The target was the bacterial Peptidase A2 domain-containing protein.

Target sequence: MTMNFRYRKFPVDQNNCPFPDKKSSLRPVIQIDFDSPNGGLSYLVLIDSGADYCLFHATIGEQLGLEIKKGTPLTFYGTSGEPQKAYFHNITFKIGGHEHVANVGFSYEMEKLAYGILGQDGFFDQWVVKFEYHKENVELKKI

Starting minibinder sequence: MRVKITHTDKNGRILIMFGKPSDFSYDFLTENAGMTDEEIEKLSDEEIIELLEKYGAKVEEIR

Here is the predicted structure of the unmutated complex.
Amino acid sequence: MTMNFRYRKFPVDQNNCPFPDKKSSLRPVIQIDFDSPNGGLSYLVLIDSGADYCLFHATIGEQLGLEIKKGTPLTFYGTSGEPQKAYFHNITFKIGGHEHVANVGFSYEMEKLAYGILGQDGFFDQWVVKFEYHKENVELKKI
Amino acid sequence: MRVKITHTDKNGRILIMFGKPSDFSYDFLTENAGMTDEEIEKLSDEEIIELLEKYGAKVEEIR
Repeated sequence: MTMNFRYRKFPVDQNNCPFPDKKSSLRPVIQIDFDSPNGGLSYLVLIDSGADYCLFHATIGEQLGLEIKKGTPLTFYGTSGEPQKAYFHNITFKIGGHEHVANVGFSYEMEKLAYGILGQDGFFDQWVVKFEYHKENVELKKI
Repeated sequence: MRVKITHTDKNGRILIMFGKPSDFSYDFLTENAGMTDEEIEKLSDEEIIELLEKYGAKVEEIR
């Protein structure tokens, strides 16, 4: 079972970029889907091999009806190096229409991030991931 | 300025996104307004927010 997703384009600050003609960055950000009685919820997540865990905005968990702080608490360090807290819940969502079950941390301290994170435990332990940056493609193969 | 963007499609599916207004411009405006990358790259954040709202997105400022 193999799926392909295109890299998504994000603008760069041209006044703060090491490449003078670069207008955008390509990132392996994909859409995931949650089923809901009210028609479903979609969310953008970064495929991040440098992350230990999957981490989503707590707002997403609240929209799903989760009692966020009843999840297993964990302190972790984000891109800033500051400690952050997440609450882990076992959840189901779809990737390209395929059901995916994972233990995911929800954090109120992610509002500075544009998307959720798919990390080693909860994503890379279930999928073989091939990054084809030159083709703007990321390939997912179910293990 | 950071925003939360909510858009409900014709099938009732809700997309929630977070970030700067410009983070959403390529995907949303290409798909919903038919704009080219070159047209999008000329827009200010204020113009992007106006277009997002014109095409049905709810834009909420966040910290």

All structures and outcomes described here were computed, and none came from a measurement.

## Design 1: Arg13 and Phe18

Replacing Arg13 with Tyr and Phe18 with Leu, both in the binder's second strand, was computed to be favorable. Arg13 had formed a salt bridge with target Asp33, whereas Tyr13 lay against that residue and hydrogen-bonded to target Asp35. Leu18 kept the phenylalanine's contacts with target His57 and Thr59 but lost Tyr43 and Ala114, which binder Leu15 and Phe24 picked up. Neither replacement could be credited alone, and both were carried forward.

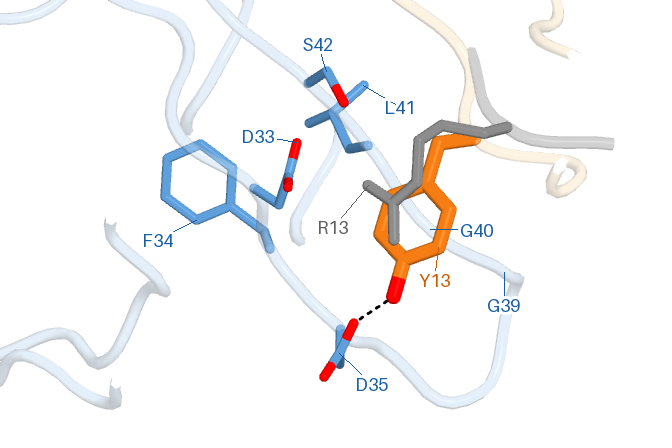
Binder Arg13 (gray) to Tyr (orange), with target residues including Asp33, Asp35 and Ser42 in blue. Each close-up shows one of several predicted models, with close polar atoms joined by dashes; only those that persist from model to model count as bonds in the text.

## Design 2: Leu15 and Met17

Together, Leu15 to Tyr and Met17 to Trp were expected to hurt greatly relative to the best design so far, and were dropped. The original side chains had covered target Ser42, Tyr43 and Leu44. Larger rings may have crowded this stretch, but the binder could not be placed reliably enough to tell.

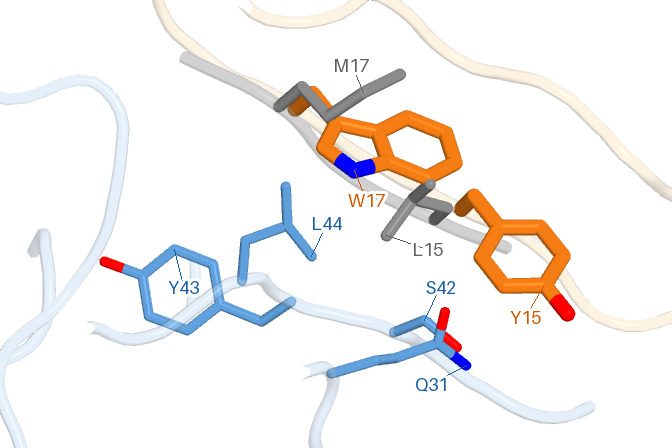
Binder Leu15 to Tyr and Met17 to Trp, with target Gln31, Ser42, Tyr43 and Leu44.

## Design 3: Asp23

Asp23 to Tyr, in the binder's first helix, was computed to be unfavorable. The ring kept the aspartate's contact with target Ala114 and also reached Phe10 and Pro11, so lost contacts did not explain the result. Asp23 stayed.

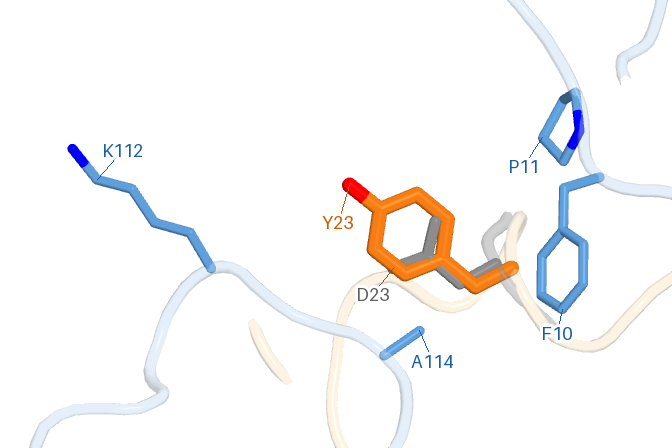
Binder Asp23 to Tyr, near target Phe10, Pro11 and Ala114.

## Design 4: Arg2

Little change was expected from Arg2 to Trp, which was not kept. This binder loop residue had only grazed target Met110 through Leu113. Tryptophan rested more fully against Glu111, Lys112 and Leu113 in that stretch, while binder Asp37 lost its packing against target Lys9.

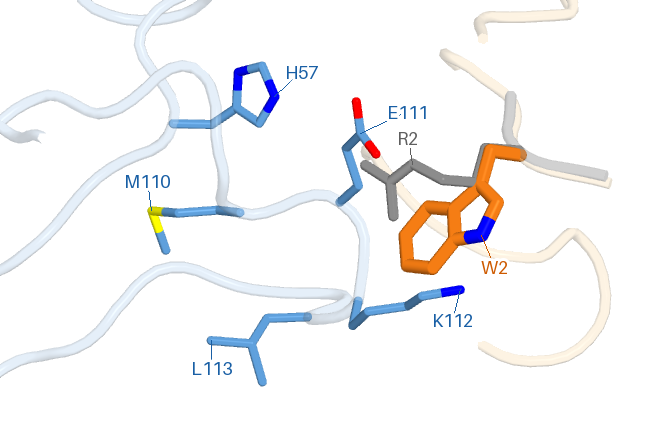
Binder Arg2 to Trp, with target His57 and Met110 through Leu113.

## Design 5: Tyr13 and Asp27

The pairing of Tyr13 to Leu with Asp27 to Tyr was expected to hurt and was set aside. Leu13 lost the contact with target Asp33 and the hydrogen bond to Asp35. Tyr27 reached target Leu44 and hydrogen-bonded to Gln31, but gave up the salt bridge with target Arg8. Either lost polar interaction could have been responsible.

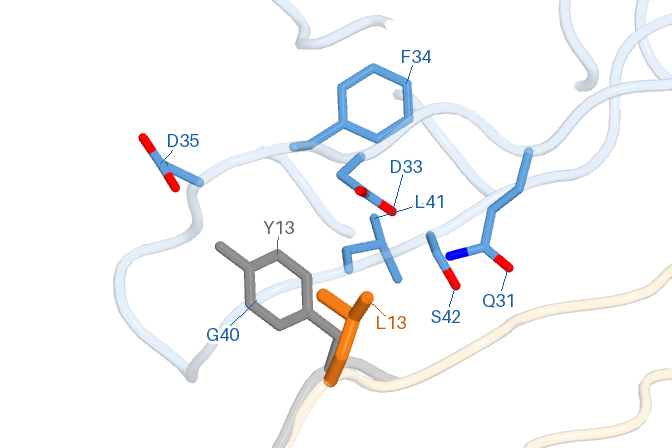
Binder Tyr13 to Leu, beside target Asp33, Asp35 and Gly40 through Ser42.

## Design 6: Leu18 and Tyr26

Leu18 to Tyr and Tyr26 to Glu were jointly computed to be very unfavorable, and neither was retained. Leu18 had touched target His57 and Thr59, and Tyr26 target Lys9 and Pro11. The new complex was too uncertain to show what became of those contacts or which replacement mattered.

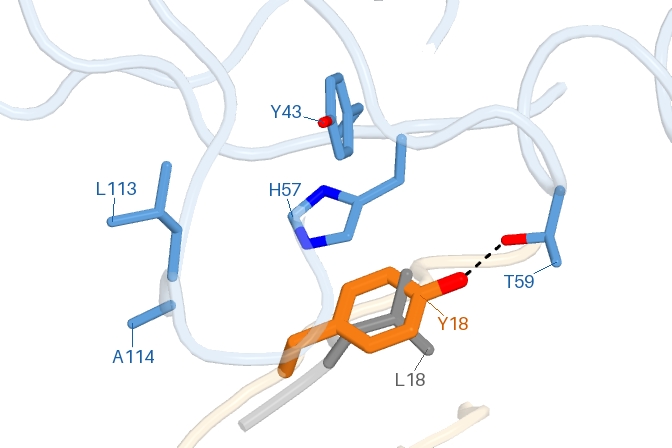
Binder Leu18 to Tyr, among target Tyr43, His57, Thr59 and Leu113.

## Design 7: Phe24

Phe24 to His, in the binder's first helix, was expected to help and was adopted. Phenylalanine had touched target Leu44 and Ala114, while histidine kept only Ala114. Binder Arg2 gained packing against target Lys112, and binder Met17 and Asp37 lost theirs against target Leu44 and Lys9. A smaller, more polar ring may have suited the site, though the contacts gave no clear reason.

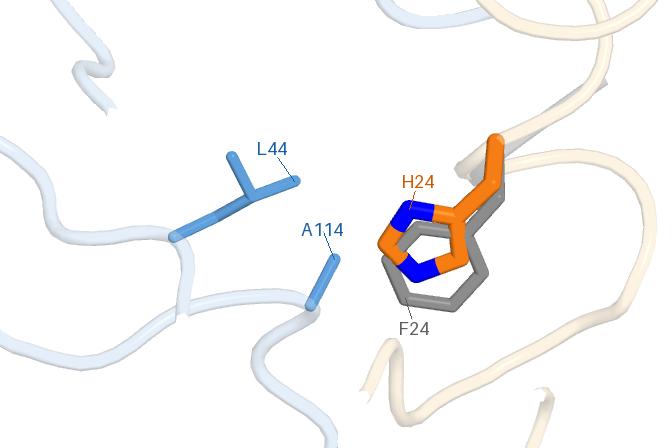
Binder Phe24 to His, with target Leu44 and Ala114.

## Design 8: Ser22

Ser22 to Ala was computed to be neutral. At this position in the binder's first helix, both side chains only brushed target Pro11, so the hydroxyl apparently contributed little. Serine remained.

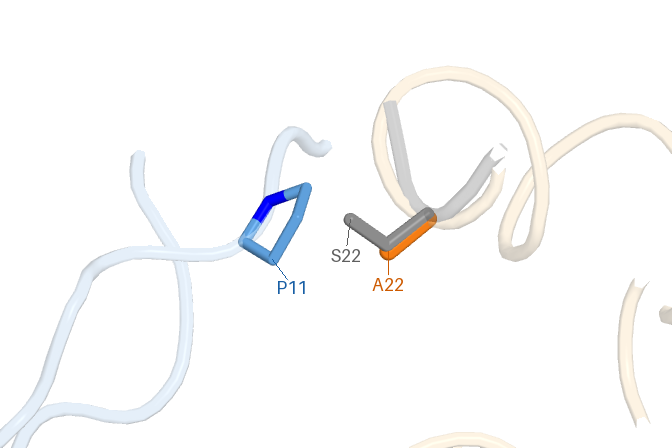
Binder Ser22 to Ala, near target Pro11.

## Design 9: Asp9 and Ile14

Combining Asp9 to Gln with Ile14 to Thr was computed to be favorable, and both were kept. Asp9, in the binder's first strand, had made no lasting contact, whereas the longer glutamine hydrogen-bonded to target Gln31 and Ser42. Thr14 preserved the backbone hydrogen bonds to target Gly40 and Ser42, and binder Arg2 gained contact with target Glu111. The glutamine's bonds offered a plausible explanation, but neither replacement was tested alone.

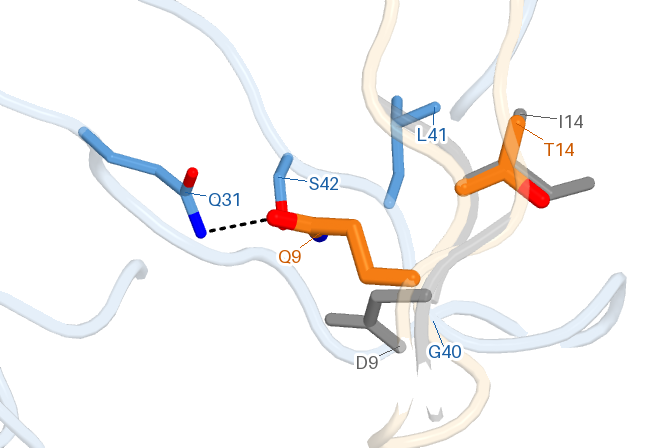
Binder Asp9 to Gln and Ile14 to Thr, with target Gln31 and Gly40 through Ser42.

## Design 10: Ser22 and Tyr55

Ser22 to Ala, now with Tyr55 to His, was expected to make little difference. Position 22 again only skimmed target Pro11, and neither ring at position 55, in the binder's third helix, engaged the target consistently. The pair was left out.

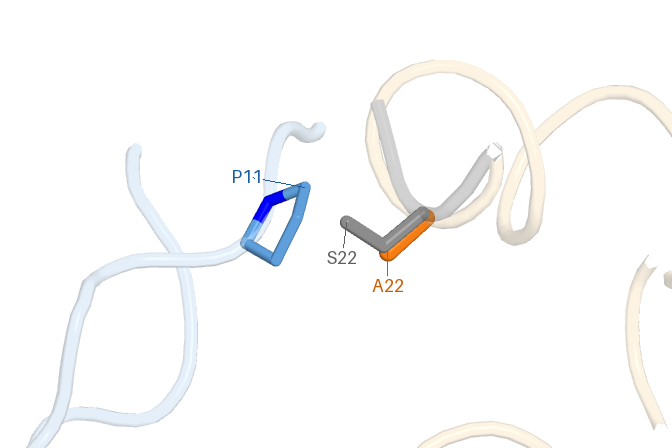
Binder Ser22 to Ala, beside target Pro11.

## Design 11: Tyr13 and Asp37

Tyr13 to Arg together with Asp37 to Glu was expected to hurt severely and was discarded. Arginine exchanged the tyrosine's packing against target Asp35 and Leu41 for salt bridges with Asp33 and Asp35 and several hydrogen bonds. Glu37 kept the salt bridge with target Lys9, and binder Glu41 gained one with target Lys23.

Arg13 also hydrogen-bonded to target Ser42 as binder Gln9 lost its own bond there. The two may have competed, although this could not be separated from the effect of Glu37.

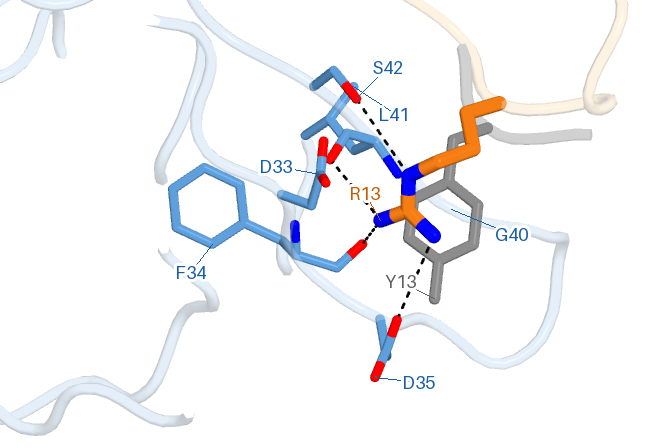
Binder Tyr13 to Arg, with target Asp33, Asp35, Leu41 and Ser42.

## Design 12: Lys20

The computed effect of Lys20 to Arg, in a binder loop, was negligible. Lysine had no stable partner on the target, and arginine, with the same charge, scarcely reached target Pro11. Lys20 was retained.

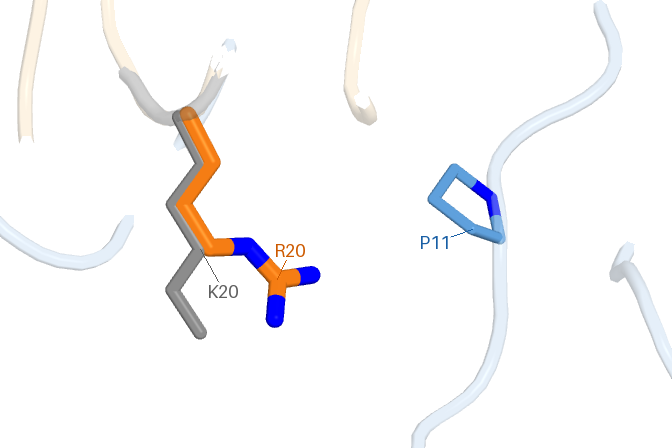
Binder Lys20 to Arg, near target Pro11.

## Design 13: Tyr26

Tyr26 to Arg was computed to be unfavorable, so tyrosine stayed. From the binder's first helix, its ring had spanned target Lys9, Phe10, Pro11 and Ser24, of which arginine kept only Lys9. Binder Met17 regained target Leu44 and binder His24 hydrogen-bonded to the backbone of target Ala114, but these gains apparently did not make up for the broad aromatic contact.

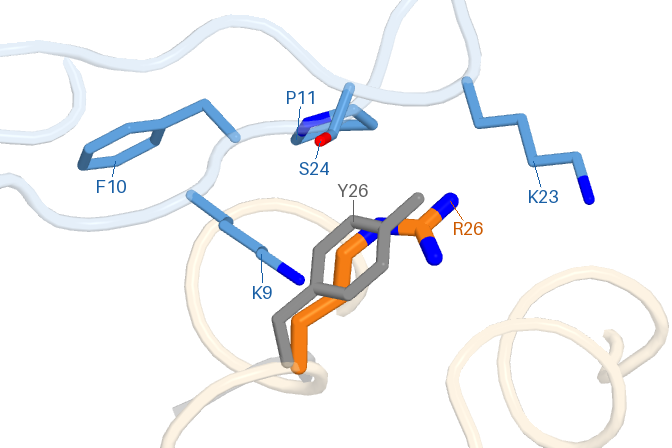
Binder Tyr26 to Arg, with target Lys9, Phe10, Pro11 and Ser24.

## Design 14: Thr6

Thr6 to Glu, in the binder's first strand, was expected neither to help nor to hurt, and was not adopted. Threonine had made no persistent contact, and glutamate only grazed target Gln63. Shifts elsewhere may have cancelled out: binder Lys4 and Asp27 gained hydrogen bonds, for example, while binder Tyr26 lost target Phe10 and Ser24.

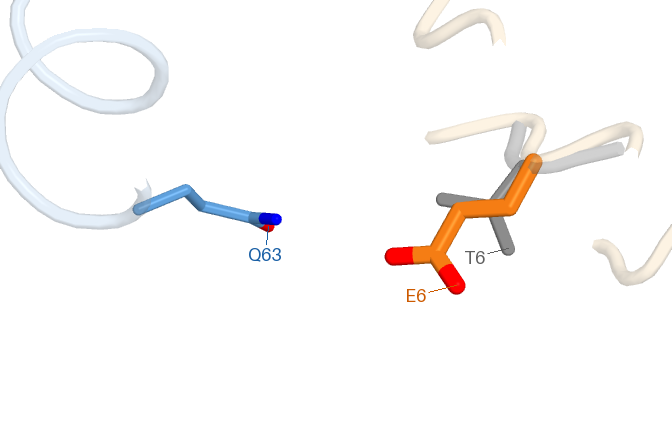
Binder Thr6 to Glu, near target Gln63.

## Design 15: Glu50

No real change was computed for Glu50 to Ala, and glutamate stayed. This position in the binder's third helix lay outside the interface with either side chain, and only binder Arg2's packing against target Glu111 was lost.

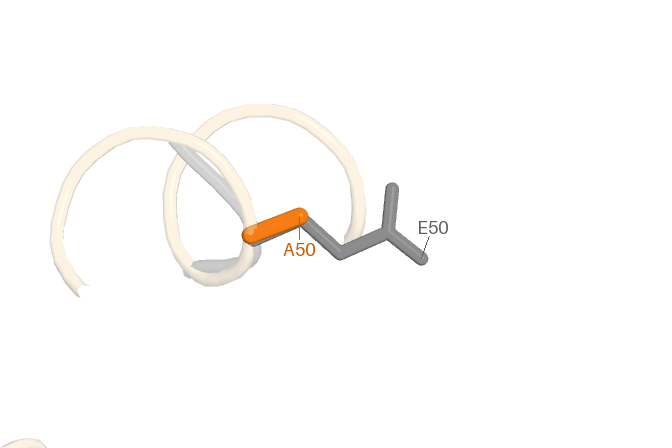
Binder Glu50 to Ala, with no target residue close enough to show.

## Design 16: Arg2

Arg2 to Asp was expected to help and became part of the best design so far. Arginine had leaned on target Glu111 and hydrogen-bonded to its backbone. Aspartate instead sat against target Leu113, which binder Leu18 now also touched. Since tryptophan had reached Leu113 without benefit in an earlier design, the gain may have come from the shorter side chain or its negative charge, although no salt bridge appeared.

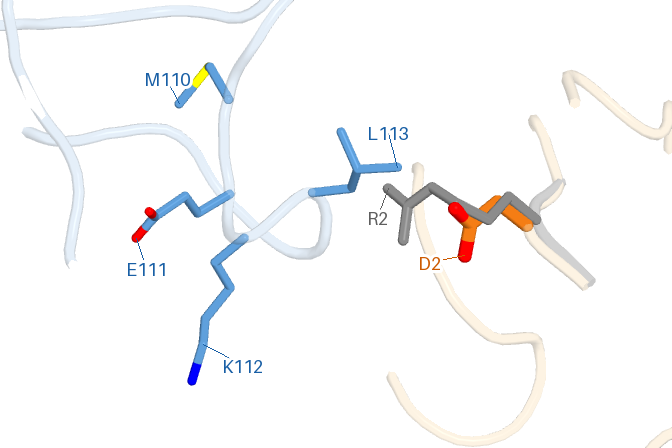
Binder Arg2 to Asp, beside target Met110 through Leu113.

## Design 17: Leu18

Leu18 to Val was computed to be strongly unfavorable and was rejected. Valine kept target His57 but lost Leu113, as did binder Asp2, and binder Tyr26 lost target Phe10. Shorter and branched nearer the backbone, valine probably could not span the site as leucine had.

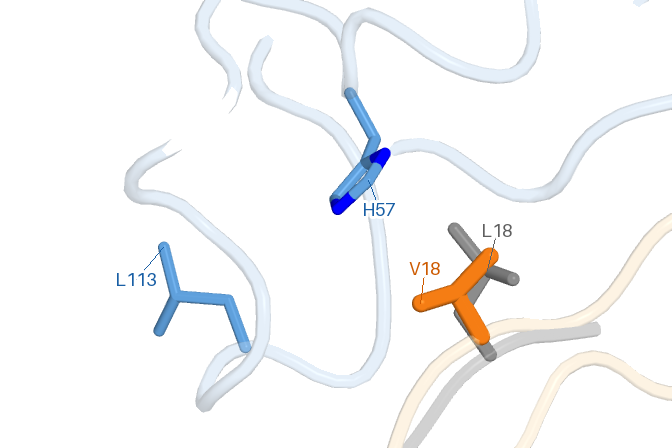
Binder Leu18 to Val, with target His57 and Leu113.

## Design 18: Gly19

Gly19 to Met, in the loop after the binder's second strand, was expected to hurt greatly. Glycine had lightly touched target Leu113. Methionine reached target Ala114, but binder Asp2 and Leu18 both lost Leu113, and binder Lys4 lost target Thr59. Despite some new packing elsewhere, the side chain may have crowded the site or reshaped the loop. Glycine was kept.

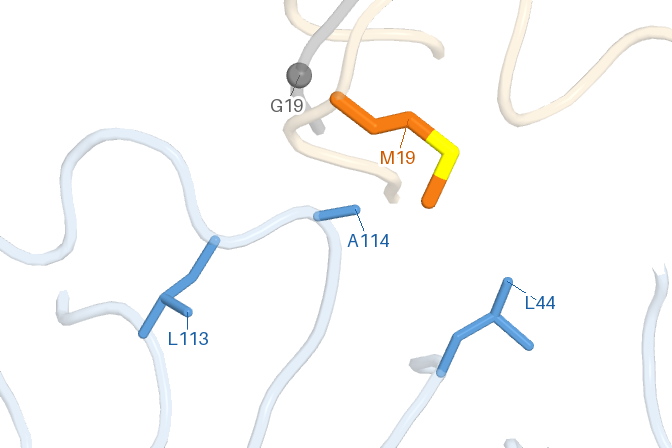
Binder Gly19 to Met, with target Leu44, Leu113 and Ala114.

## Design 19: Ile16

Ile16 to Leu was computed to be about neutral and was not carried forward. Leucine kept the backbone hydrogen bond with target Ser42 and the contact with Ile60, but lost target Leu41 and Gln63, amid mixed shifts elsewhere. Strand pairing and hydrophobic contact with Ile60 may have been enough here.

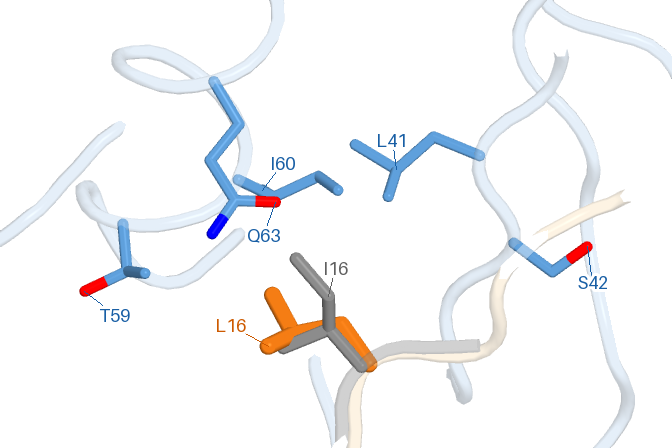
Binder Ile16 to Leu, with target Leu41, Ser42, Ile60 and Gln63.

## The final design

Design 16 was the best overall and was computed to be far more favorable than the start, with a confidently predicted interface. It carried Arg2 to Asp, Asp9 to Gln, Arg13 to Tyr, Ile14 to Thr, Phe18 to Leu and Phe24 to His.

Final sequence: MDVKITHTQKNGYTLIMLGKPSDHSYDFLTENAGMTDEEIEKLSDEEIIELLEKYGAKVEEIR

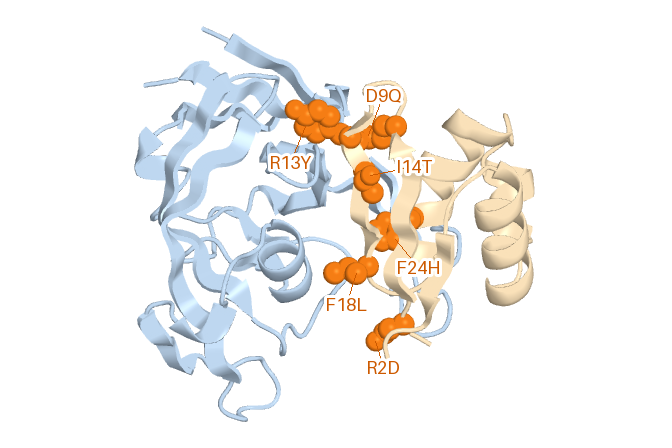
The final complex, with the target pale blue, the binder pale orange and the replaced side chains as orange spheres.

## What the predictions favored

The predictions favored a binder whose second strand paired with target Gly40 and Ser42 through the backbone of positions 14 and 16, with isoleucine or leucine at 16 against target Ile60. Around it, binder Tyr13 bonded to target Asp35, Gln9 to target Gln31 and Ser42, and Leu18 bridged target His57 and Leu113, though each arrived in a paired replacement. Single replacements supported aspartate at binder positions 2 and 23, leucine over valine at 18, glycine at 19, histidine at 24 and tyrosine at 26. Binder Asp27 and Asp37 supplied salt bridges to target Arg8 and Lys9.

The predictions argued against shortening binder Leu18, adding bulk at 19 or 23, and trading the Tyr26 ring for a charge. Large aromatics at both 15 and 17 were also disfavored, as were both pairs that removed Tyr13. Replacements at the peripheral binder positions 6, 20, 22, 50 and 55 changed little, and extra contacts alone were a poor guide to predicted benefit.